# Reshaping a nanobody against the kinase RsbW

The target is the serine/threonine-protein kinase RsbW from Nocardiopsis.

Target sequence: MDDGISFALPTEPGSLPVMRRILGRALGERGITGDRAFRLLTAATEACTNAVEHGARGAYRVEVRFGAADCRIAVAHRGPGFAVPAPRMPGPDAESGRGLPMMRRLVDEVDFDCPPPGRTGRTLVRLRERLPEREPCP

Starting nanobody, numbered sequentially: EVQLVESGGGVVQPGGSLRLSCAASGFTLGDYVMYWYRQAAGIERELIATILSDGYPVYVDSVKGRFTISRDNSENTMYLQMNSLRAEDTGLYYCARLDDGVDGQPYWGQGTLVTVSS

The two are predicted to dock like this:
Amino acid sequence: MDDGISFALPTEPGSLPVMRRILGRALGERGITGDRAFRLLTAATEACTNAVEHGARGAYRVEVRFGAADCRIAVAHRGPGFAVPAPRMPGPDAESGRGLPMMRRLVDEVDFDCPPPGRTGRTLVRLRERLPEREPCP
Amino acid sequence: EVQLVESGGGVVQPGGSLRLSCAASGFTLGDYVMYWYRQAAGIERELIATILSDGYPVYVDSVKGRFTISRDNSENTMYLQMNSLRAEDTGLYYCARLDDGVDGQPYWGQGTLVTVSS
Repeated sequence: MDDGISFALPTEPGSLPVMRRILGRALGERGITGDRAFRLLTAATEACTNAVEHGARGAYRVEVRFGAADCRIAVAHRGPGFAVPAPRMPGPDAESGRGLPMMRRLVDEVDFDCPPPGRTGRTLVRLRERLPEREPCP
Repeated sequence: EVQLVESGGGVVQPGGSLRLSCAASGFTLGDYVMYWYRQAAGIERELIATILSDGYPVYVDSVKGRFTISRDNSENTMYLQMNSLRAEDTGLYYCARLDDGVDGQPYWGQGTLVTVSS
């Protein structure tokens, strides 16, 4: 049985609370609660907000997968490309978007793949959070 | 071939009720996350409800408490029970299933029209 969920939502602000409910339930069913759930939900919300604010009209897709030692979330949408800031690269416009720098503070790994500037195409954000190993049953 | 067929739309007065159906063919409906969307004239489609593969429903705030999504896996059909209808609920209602993959596109039905007017 696949351990995860995949769903799509329209690129509109009203979809964000629905996304958070679906994702929050999926995390909770796997025992991911408290600060870790908050950080994952916040990072996923930022990725989905980028799709709503900057993506082409349509939908964005959220995929959640749970491995033995991690949780992976992918957010995909179509939209115009933009320059991807280098990781850890300070700049005077670091506050102009919420995207990548915020997500990198919230989860263990962030990968970002988008079209070149001035072109429309697929944007993909992948988030990964390591989980404590499950304790063996006695 | 994946097909979705909506039915059950019509004209009702404010406060009335309708039940929409979405008959699926070409796939097992209960294996997928399924969606209801609506589209008012001149506006983009908006998500209103979803049902996860295990049957868990999620609603947008504007319909929560008034609409109920459900399904009957033996009939391969999804439903939307709409109560306490309001003028702003007027629109074309679509059911949808997503293609597999990260950036897949939805399969849409043709829609069924709901008109709420006094």

Nothing here was measured in an experiment: all structures and binding effects are computational predictions.

## CDR2 and its neighbours

Mutant 1 is V58I/L98I. In the starting nanobody, the first baseline, V58 in CDR2 rests against the target's helical V18, R21 and I22, while L98 in CDR3 meets A8 on a target strand. Can this mutant be expected to out-bind the baseline?

Prediction: No, it falls short. No reliable bound arrangement emerges. Both changes keep hydrophobic character, so side-chain shape may be the difficulty, at either position.

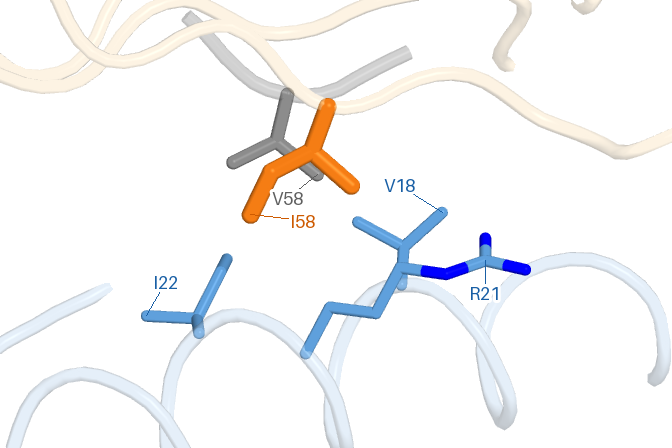
V58I beside target V18, R21 and I22, with the old side chain gray, the new one orange and target residues blue. In every panel, a dashed line is a polar contact in that particular model; the text follows the consensus of the predictions, so the two can differ.

Mutant 2 is Y56W/G104E. Binder Y56 lies against R25 of the target helix, and G104 in CDR3 has no lasting contact. Good idea or bad idea for binding?

Prediction: Neither, really. Computed binding holds about steady, and the baseline stays. W56 reaches target R21 and I22 as well as R25, while E104 finds no steady partner. A broader contact need not bring a predicted gain.

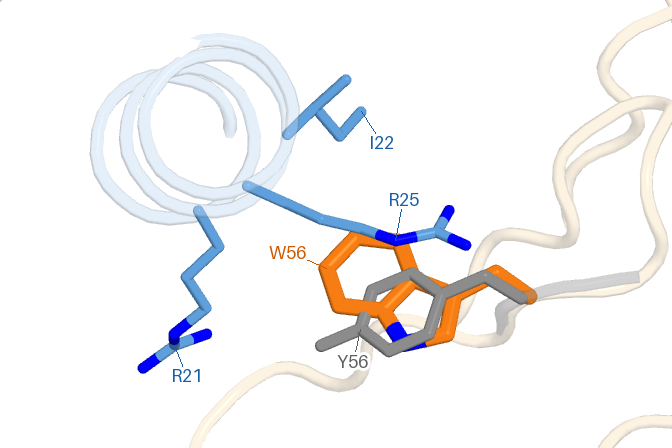
Y56W with target R21, I22 and R25.

Mutant 3 is L52F/Y59K, both in CDR2. L52 nestles against target I5 and I22, and the backbone of Y59 hydrogen-bonds to target R21. Relative to the baseline, would these changes be expected to raise or lower binding?

Prediction: Lower it, most likely. The mutant cannot be placed with confidence. Phenylalanine may fit poorly where leucine bridges strand and helix, or the new lysine may be repelled by target R21.

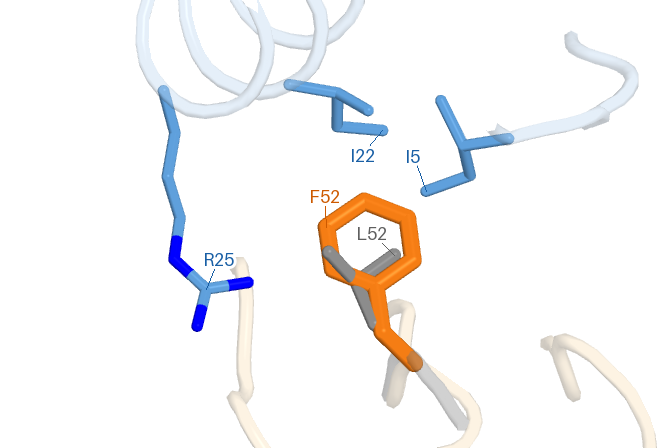
L52F laid onto the baseline pose, with target I5, I22 and R25.

Mutant 4 is V33Y/Y56Q. V33 in CDR1 contacts target F7, and binder Y56 leans on target R25. How does this mutant bind compared with the baseline?

Prediction: It is modelled to bind more weakly. Its new contacts are uncertain. Tyrosine could crowd the target strand, while glutamine gives up the flat ring that suits packing along an arginine.

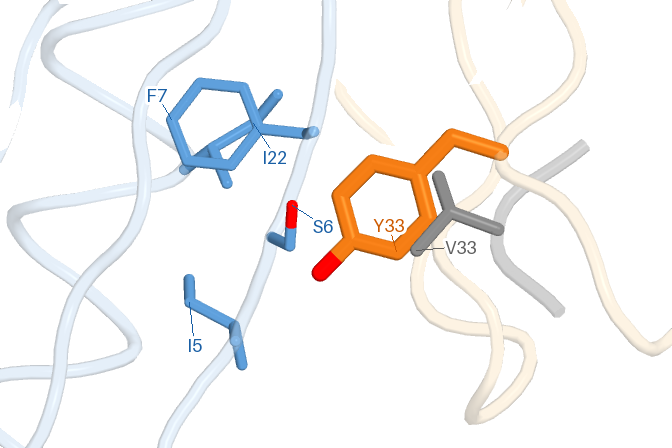
V33Y with target I5, S6, F7 and I22.

Mutant 5 is V33Y/T50M. Binder V33 sits against target F7, whereas T50 in CDR2 makes no consistent contact. What is the predicted effect on complex formation?

Prediction: Complex formation is disfavoured, and no dependable pose results. The two mutants sharing V33Y both lose ground, which suggests limited room near target F7, though neither tests that change alone.

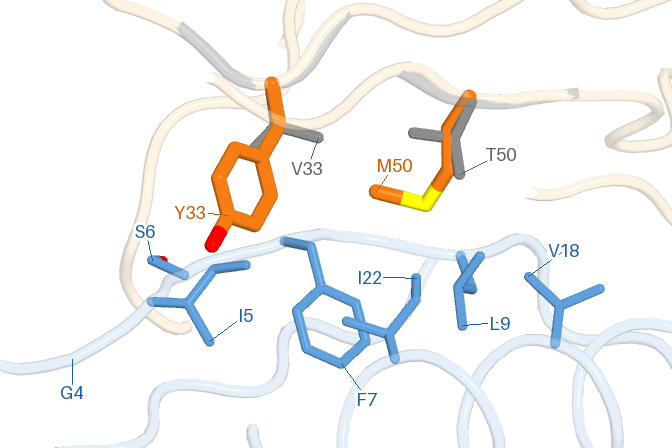
V33Y/T50M laid onto the baseline pose, with target residues including I5, F7, L9 and I22.

## CDR3 along the strands, CDR2 along the helix

Mutant 6 is D100N/P106A, both in CDR3. D100 only grazes target R61, and P106 has no regular partner. Do these changes confer improved recognition of the target?

Prediction: Yes, computed recognition improves, and both changes join the baseline. N100 lies against target S6, A106 brushes R61, and the backbone of binder G104 gains a hydrogen bond to R61. Removing a charge or a rigid proline may let the loop settle against the strands, but the two effects cannot be separated.

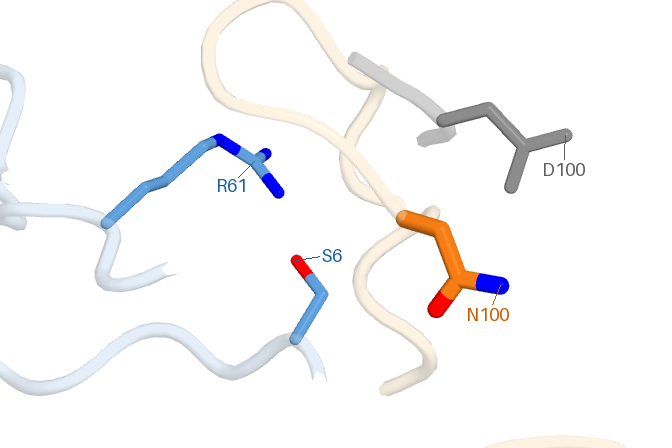
D100N with target S6 and R61.

Mutant 7 is L52V/G101K. Binder L52 contacts target I5 and I22, and the backbone of G101 in CDR3 hydrogen-bonds to target S6. Can this mutant out-bind the new baseline?

Prediction: No, it is expected to fall far short. No convincing complex is found. Valine may be too short to span leucine's two partners, and lysine would bring positive charge near target R61.

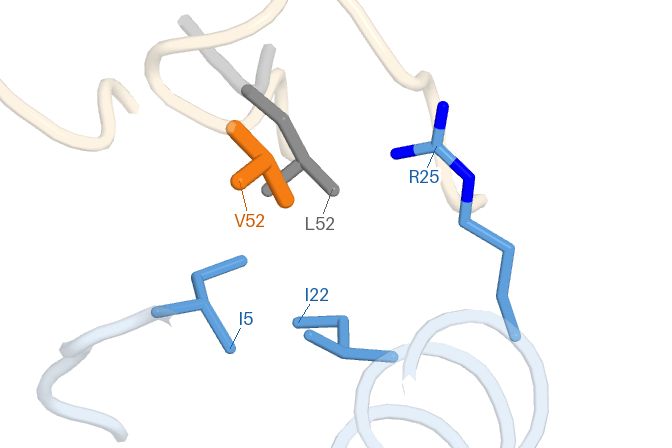
L52V with target I5, I22 and R25.

Mutant 8 is N100V/Q105K. In CDR3, N100 rests on target S6 and Q105 lightly touches target R61. Is this a good idea or a bad one for binding?

Prediction: A bad one; predicted binding drops sharply. Without a trustworthy pose, the cause is open. Valine puts a branched, nonpolar group beside the target's serine, and lysine could repel its arginine.

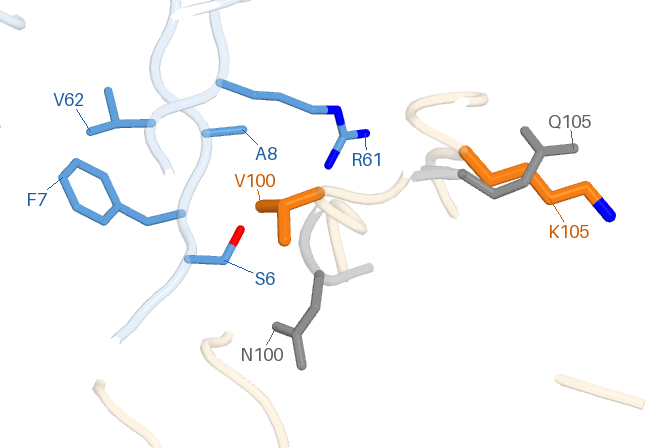
N100V/Q105K laid onto the baseline pose, with target S6, F7, A8, R61 and V62.

Mutant 9 is L98P/V102P. These CDR3 residues meet the target strands, L98 at A8 and V102 at A76. Would the changes be expected to raise or lower binding relative to the baseline?

Prediction: Lower it, most likely by a lot. The bound arrangement is unresolved. Proline restricts backbone angles and lacks an amide hydrogen to donate, so two of them could keep the loop from following the strands.

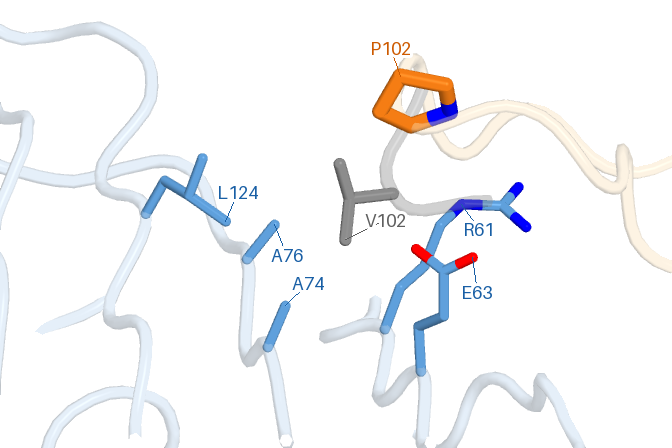
V102P laid onto the baseline pose, with target R61, E63, A74, A76 and L124.

Mutant 10 is Y56K/Q105G. In this baseline, binder Y56 hydrogen-bonds to target R21 and lies along R25, while binder Q105 skims target R61. How does the mutant's binding compare?

Prediction: It is computed to bind far more weakly, with no clear placement on the target. A lysine beside two target arginines plausibly trades packing for repulsion, and glycine may also loosen CDR3.

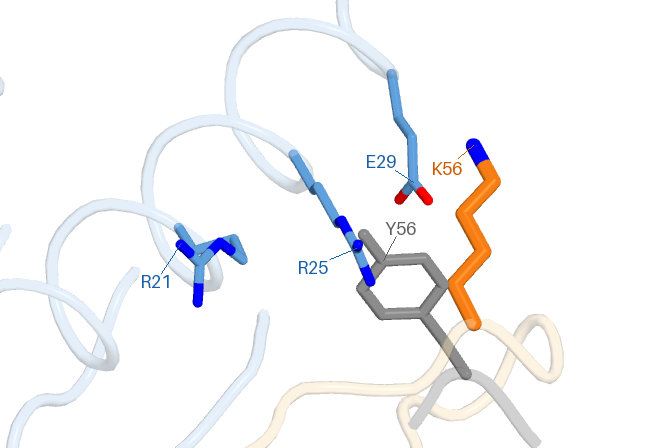
Y56K with target R21, R25 and E29.

## Around the target's S6 to L9 strand

Mutant 11 is T50I/G101S. Binder T50 now just reaches target I22, and the G101 backbone hydrogen-bonds to target S6. What should happen to complex formation?

Prediction: It is predicted to be favoured, and both changes are carried forward. I50 lightly touches target L9, V18 and I22, and S101 brushes target S6, R61 and E63. Binder V58 gains packing against target I22, while binder Y37, L47 and N100 lose theirs against target P10, V18 and S6, respectively. Isoleucine may suit the hydrophobic patch, but this mixed exchange does not clearly explain the gain.

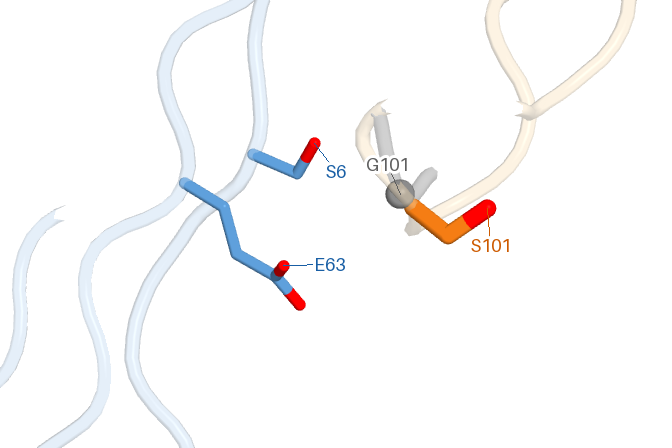
G101S with target S6 and E63.

Mutant 12 is Y35W/I50Y. Y35 in CDR1 hydrogen-bonds to the backbone of target A8, and binder I50 borders target L9, V18 and I22. Do the changes improve recognition?

Prediction: No, modelled recognition worsens greatly, and no reliable contacts can be assigned. Tryptophan lacks the hydroxyl that probably makes the A8 bond, and tyrosine at position 50 may overfill a space that accepts isoleucine.

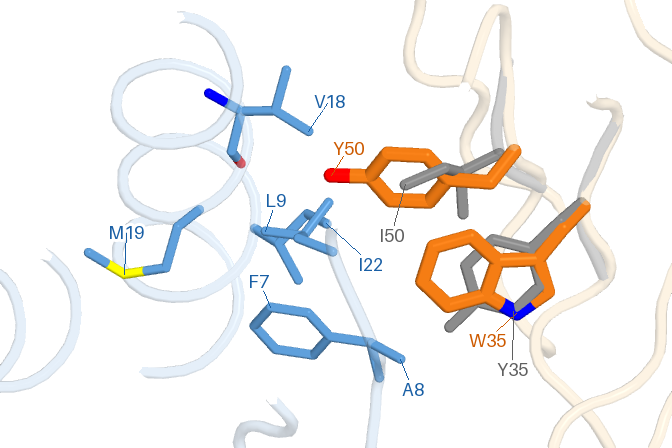
Y35W/I50Y laid onto the baseline pose, with target F7, A8, L9, V18, M19 and I22.

Mutant 13 is Y56F/L98N. Binder Y56 rests against target R25, and L98 against target A8. Can this mutant out-bind the baseline?

Prediction: Yes, it is predicted to, and it becomes the baseline. F56 keeps the R25 contact. N98 still meets A8 and adds packing and a hydrogen bond with target R61. Binder S101 gains a backbone hydrogen bond to target S6 and V102 gains contact with target E63, although V58 loosens from target V18 and I22. The asparagine's amide may help organise CDR3 around R61, while the hydroxyl at position 56 appears dispensable, but the gain belongs to the pair.

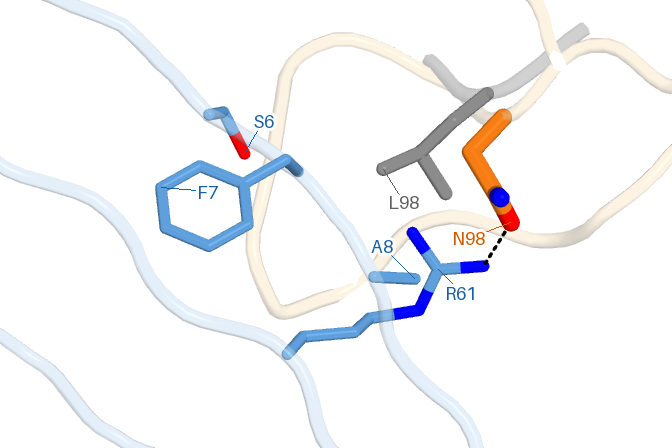
L98N with target S6, F7, A8 and R61.

## The salt bridges and the packing beside them

Mutant 14 is V102Y/D103Q. Binder V102 now sits among target R61, V62, E63, A74 and A76, with a backbone hydrogen bond to E63. Binder D103 forms a salt bridge with target R122. Good or bad for binding?

Prediction: Bad; computed affinity falls steeply. Y102 keeps only the A76 contact and Q103 has no stable partner, although binder V58 regains target V18. The ring seems too large for valine's niche, and neutral glutamine cannot replace the charge pair.

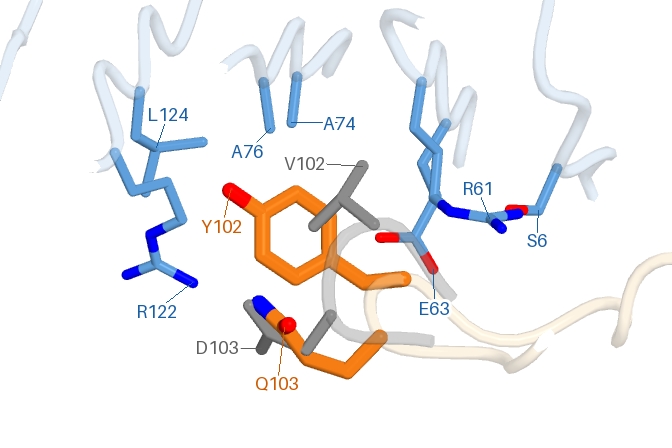
V102Y/D103Q with target residues including R61, E63, A74, A76 and R122.

Mutant 15 is D54E/V58F. D54 in CDR2 forms a salt bridge with target R25, close to the like-charged E29. Binder V58 only grazes target V18, R21 and I22. Should binding rise or fall relative to the baseline?

Prediction: It is expected to fall a long way. E54 keeps both the salt bridge and the unfavourable neighbour, and F58 presses against target R21 and I22. These contacts do not explain the loss, though the larger side chains may strain the fit along the helix.

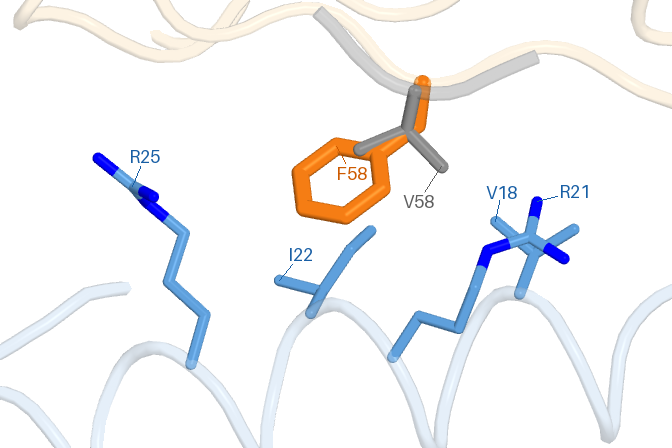
V58F with target V18, R21, I22 and R25.

Mutant 16 is D54Y/A106W. Binder D54 pairs with target R25 near E29, and A106 makes slight contact with target R61. How does this mutant bind next to the baseline?

Prediction: It is modelled to bind much more weakly. Y54 lies against target R25 and E29, W106 reaches target A8, and binder V58 regains target V18 and I22. However, the salt bridge disappears, as do the S101 bond to target S6 and the V102 contact with target A74. The added packing apparently cannot repay a lost charge pair and a disturbed CDR3.

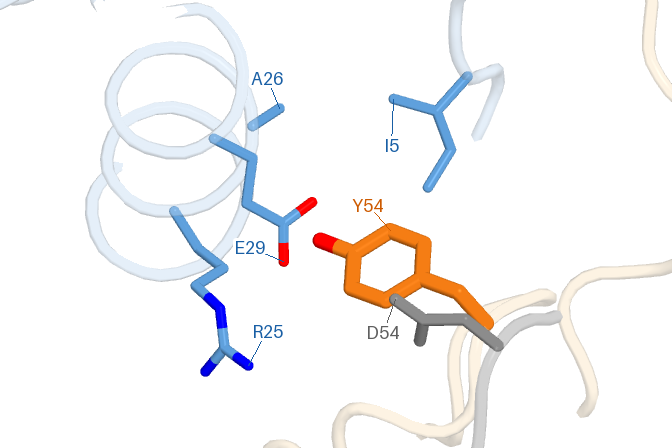
D54Y with target I5, R25, A26 and E29.

## Where strand meets helix

Mutant 17 is L52Y/D99E. Binder L52 spans target I5 and I22, and D99 in CDR3 brushes target S6 and R61. What outcome is expected for complex formation?

Prediction: It is predicted to be strongly disfavoured, and the mutant finds no well-defined pose. Like phenylalanine, tyrosine may be too bulky at position 52, though the longer glutamate could also unsettle CDR3.

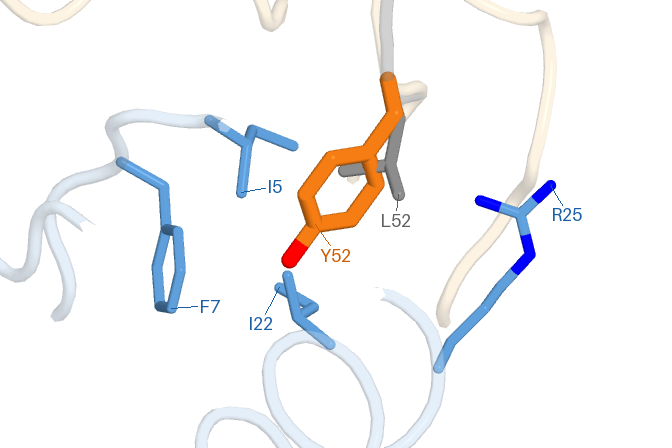
L52Y laid onto the baseline pose, with target I5, F7, I22 and R25.

Mutant 18 is L52V/F56G. Binder L52 touches target I5 and I22, and F56 lies over target R25. Do these changes confer better recognition?

Prediction: No, computed recognition is far poorer. The complex is too uncertain to show new contacts. Both changes trim CDR2, probably removing surface that holds it against the helix.

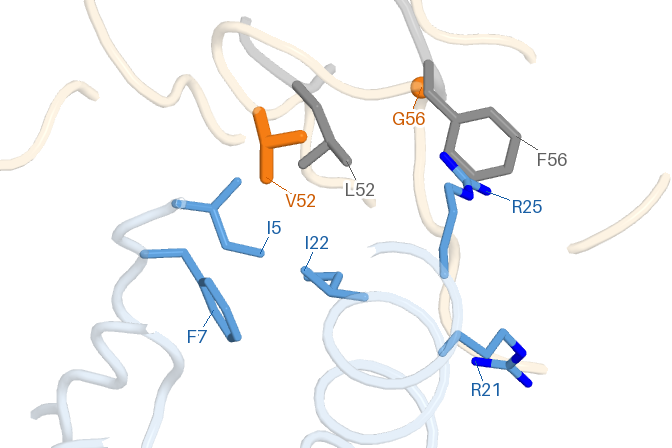
L52V/F56G with target I5, F7, R21, I22 and R25.

## The whole interface

The best design is mutant 13, which carries T50I/Y56F/L98N/D100N/G101S/P106A. It is predicted to bind far better than the starting nanobody, and its interface is modelled with moderate confidence.

Final sequence: EVQLVESGGGVVQPGGSLRLSCAASGFTLGDYVMYWYRQAAGIERELIAIILSDGFPVYVDSVKGRFTISRDNSENTMYLQMNSLRAEDTGLYYCARNDNSVDGQAYWGQGTLVTVSS

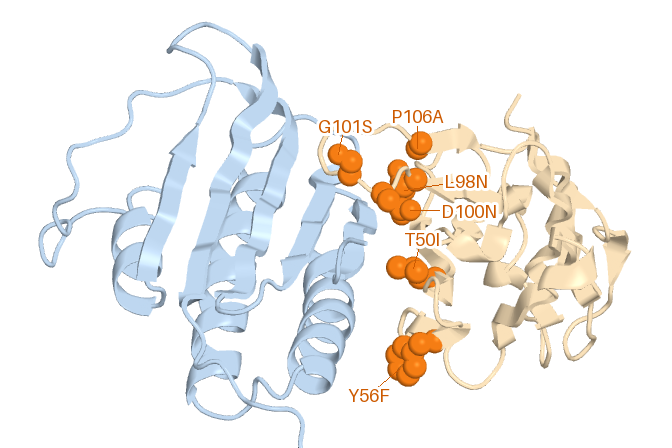
The final complex, with the target pale blue, the binder pale orange and side chains that differ from the start as orange spheres.

Because changes come in pairs, preferences at single positions are inferences. Along the target strands, the predictions favour a compact, largely polar CDR3. N98 hydrogen-bonds to target R61, as do the backbones of binder S101, G104 and Q105. The small hydrophobic V102 fills a niche, and the acidic D103 pairs with target R122. Outside CDR3, binder Y35 bonds to target A8, while framework E44 and L47 meet target R57 and P10.

Along the target helix, the predictions favour medium aliphatic side chains in the binder (I50, L52 and V58), aspartate at 54 to pair with target R25, and an aromatic ring at 56 to lie against it. They argue against aromatic bulk at binder positions 33, 50, 52, 58 and 102, shortening L52, prolines at 98 and 102, and new lysines near the target's arginines.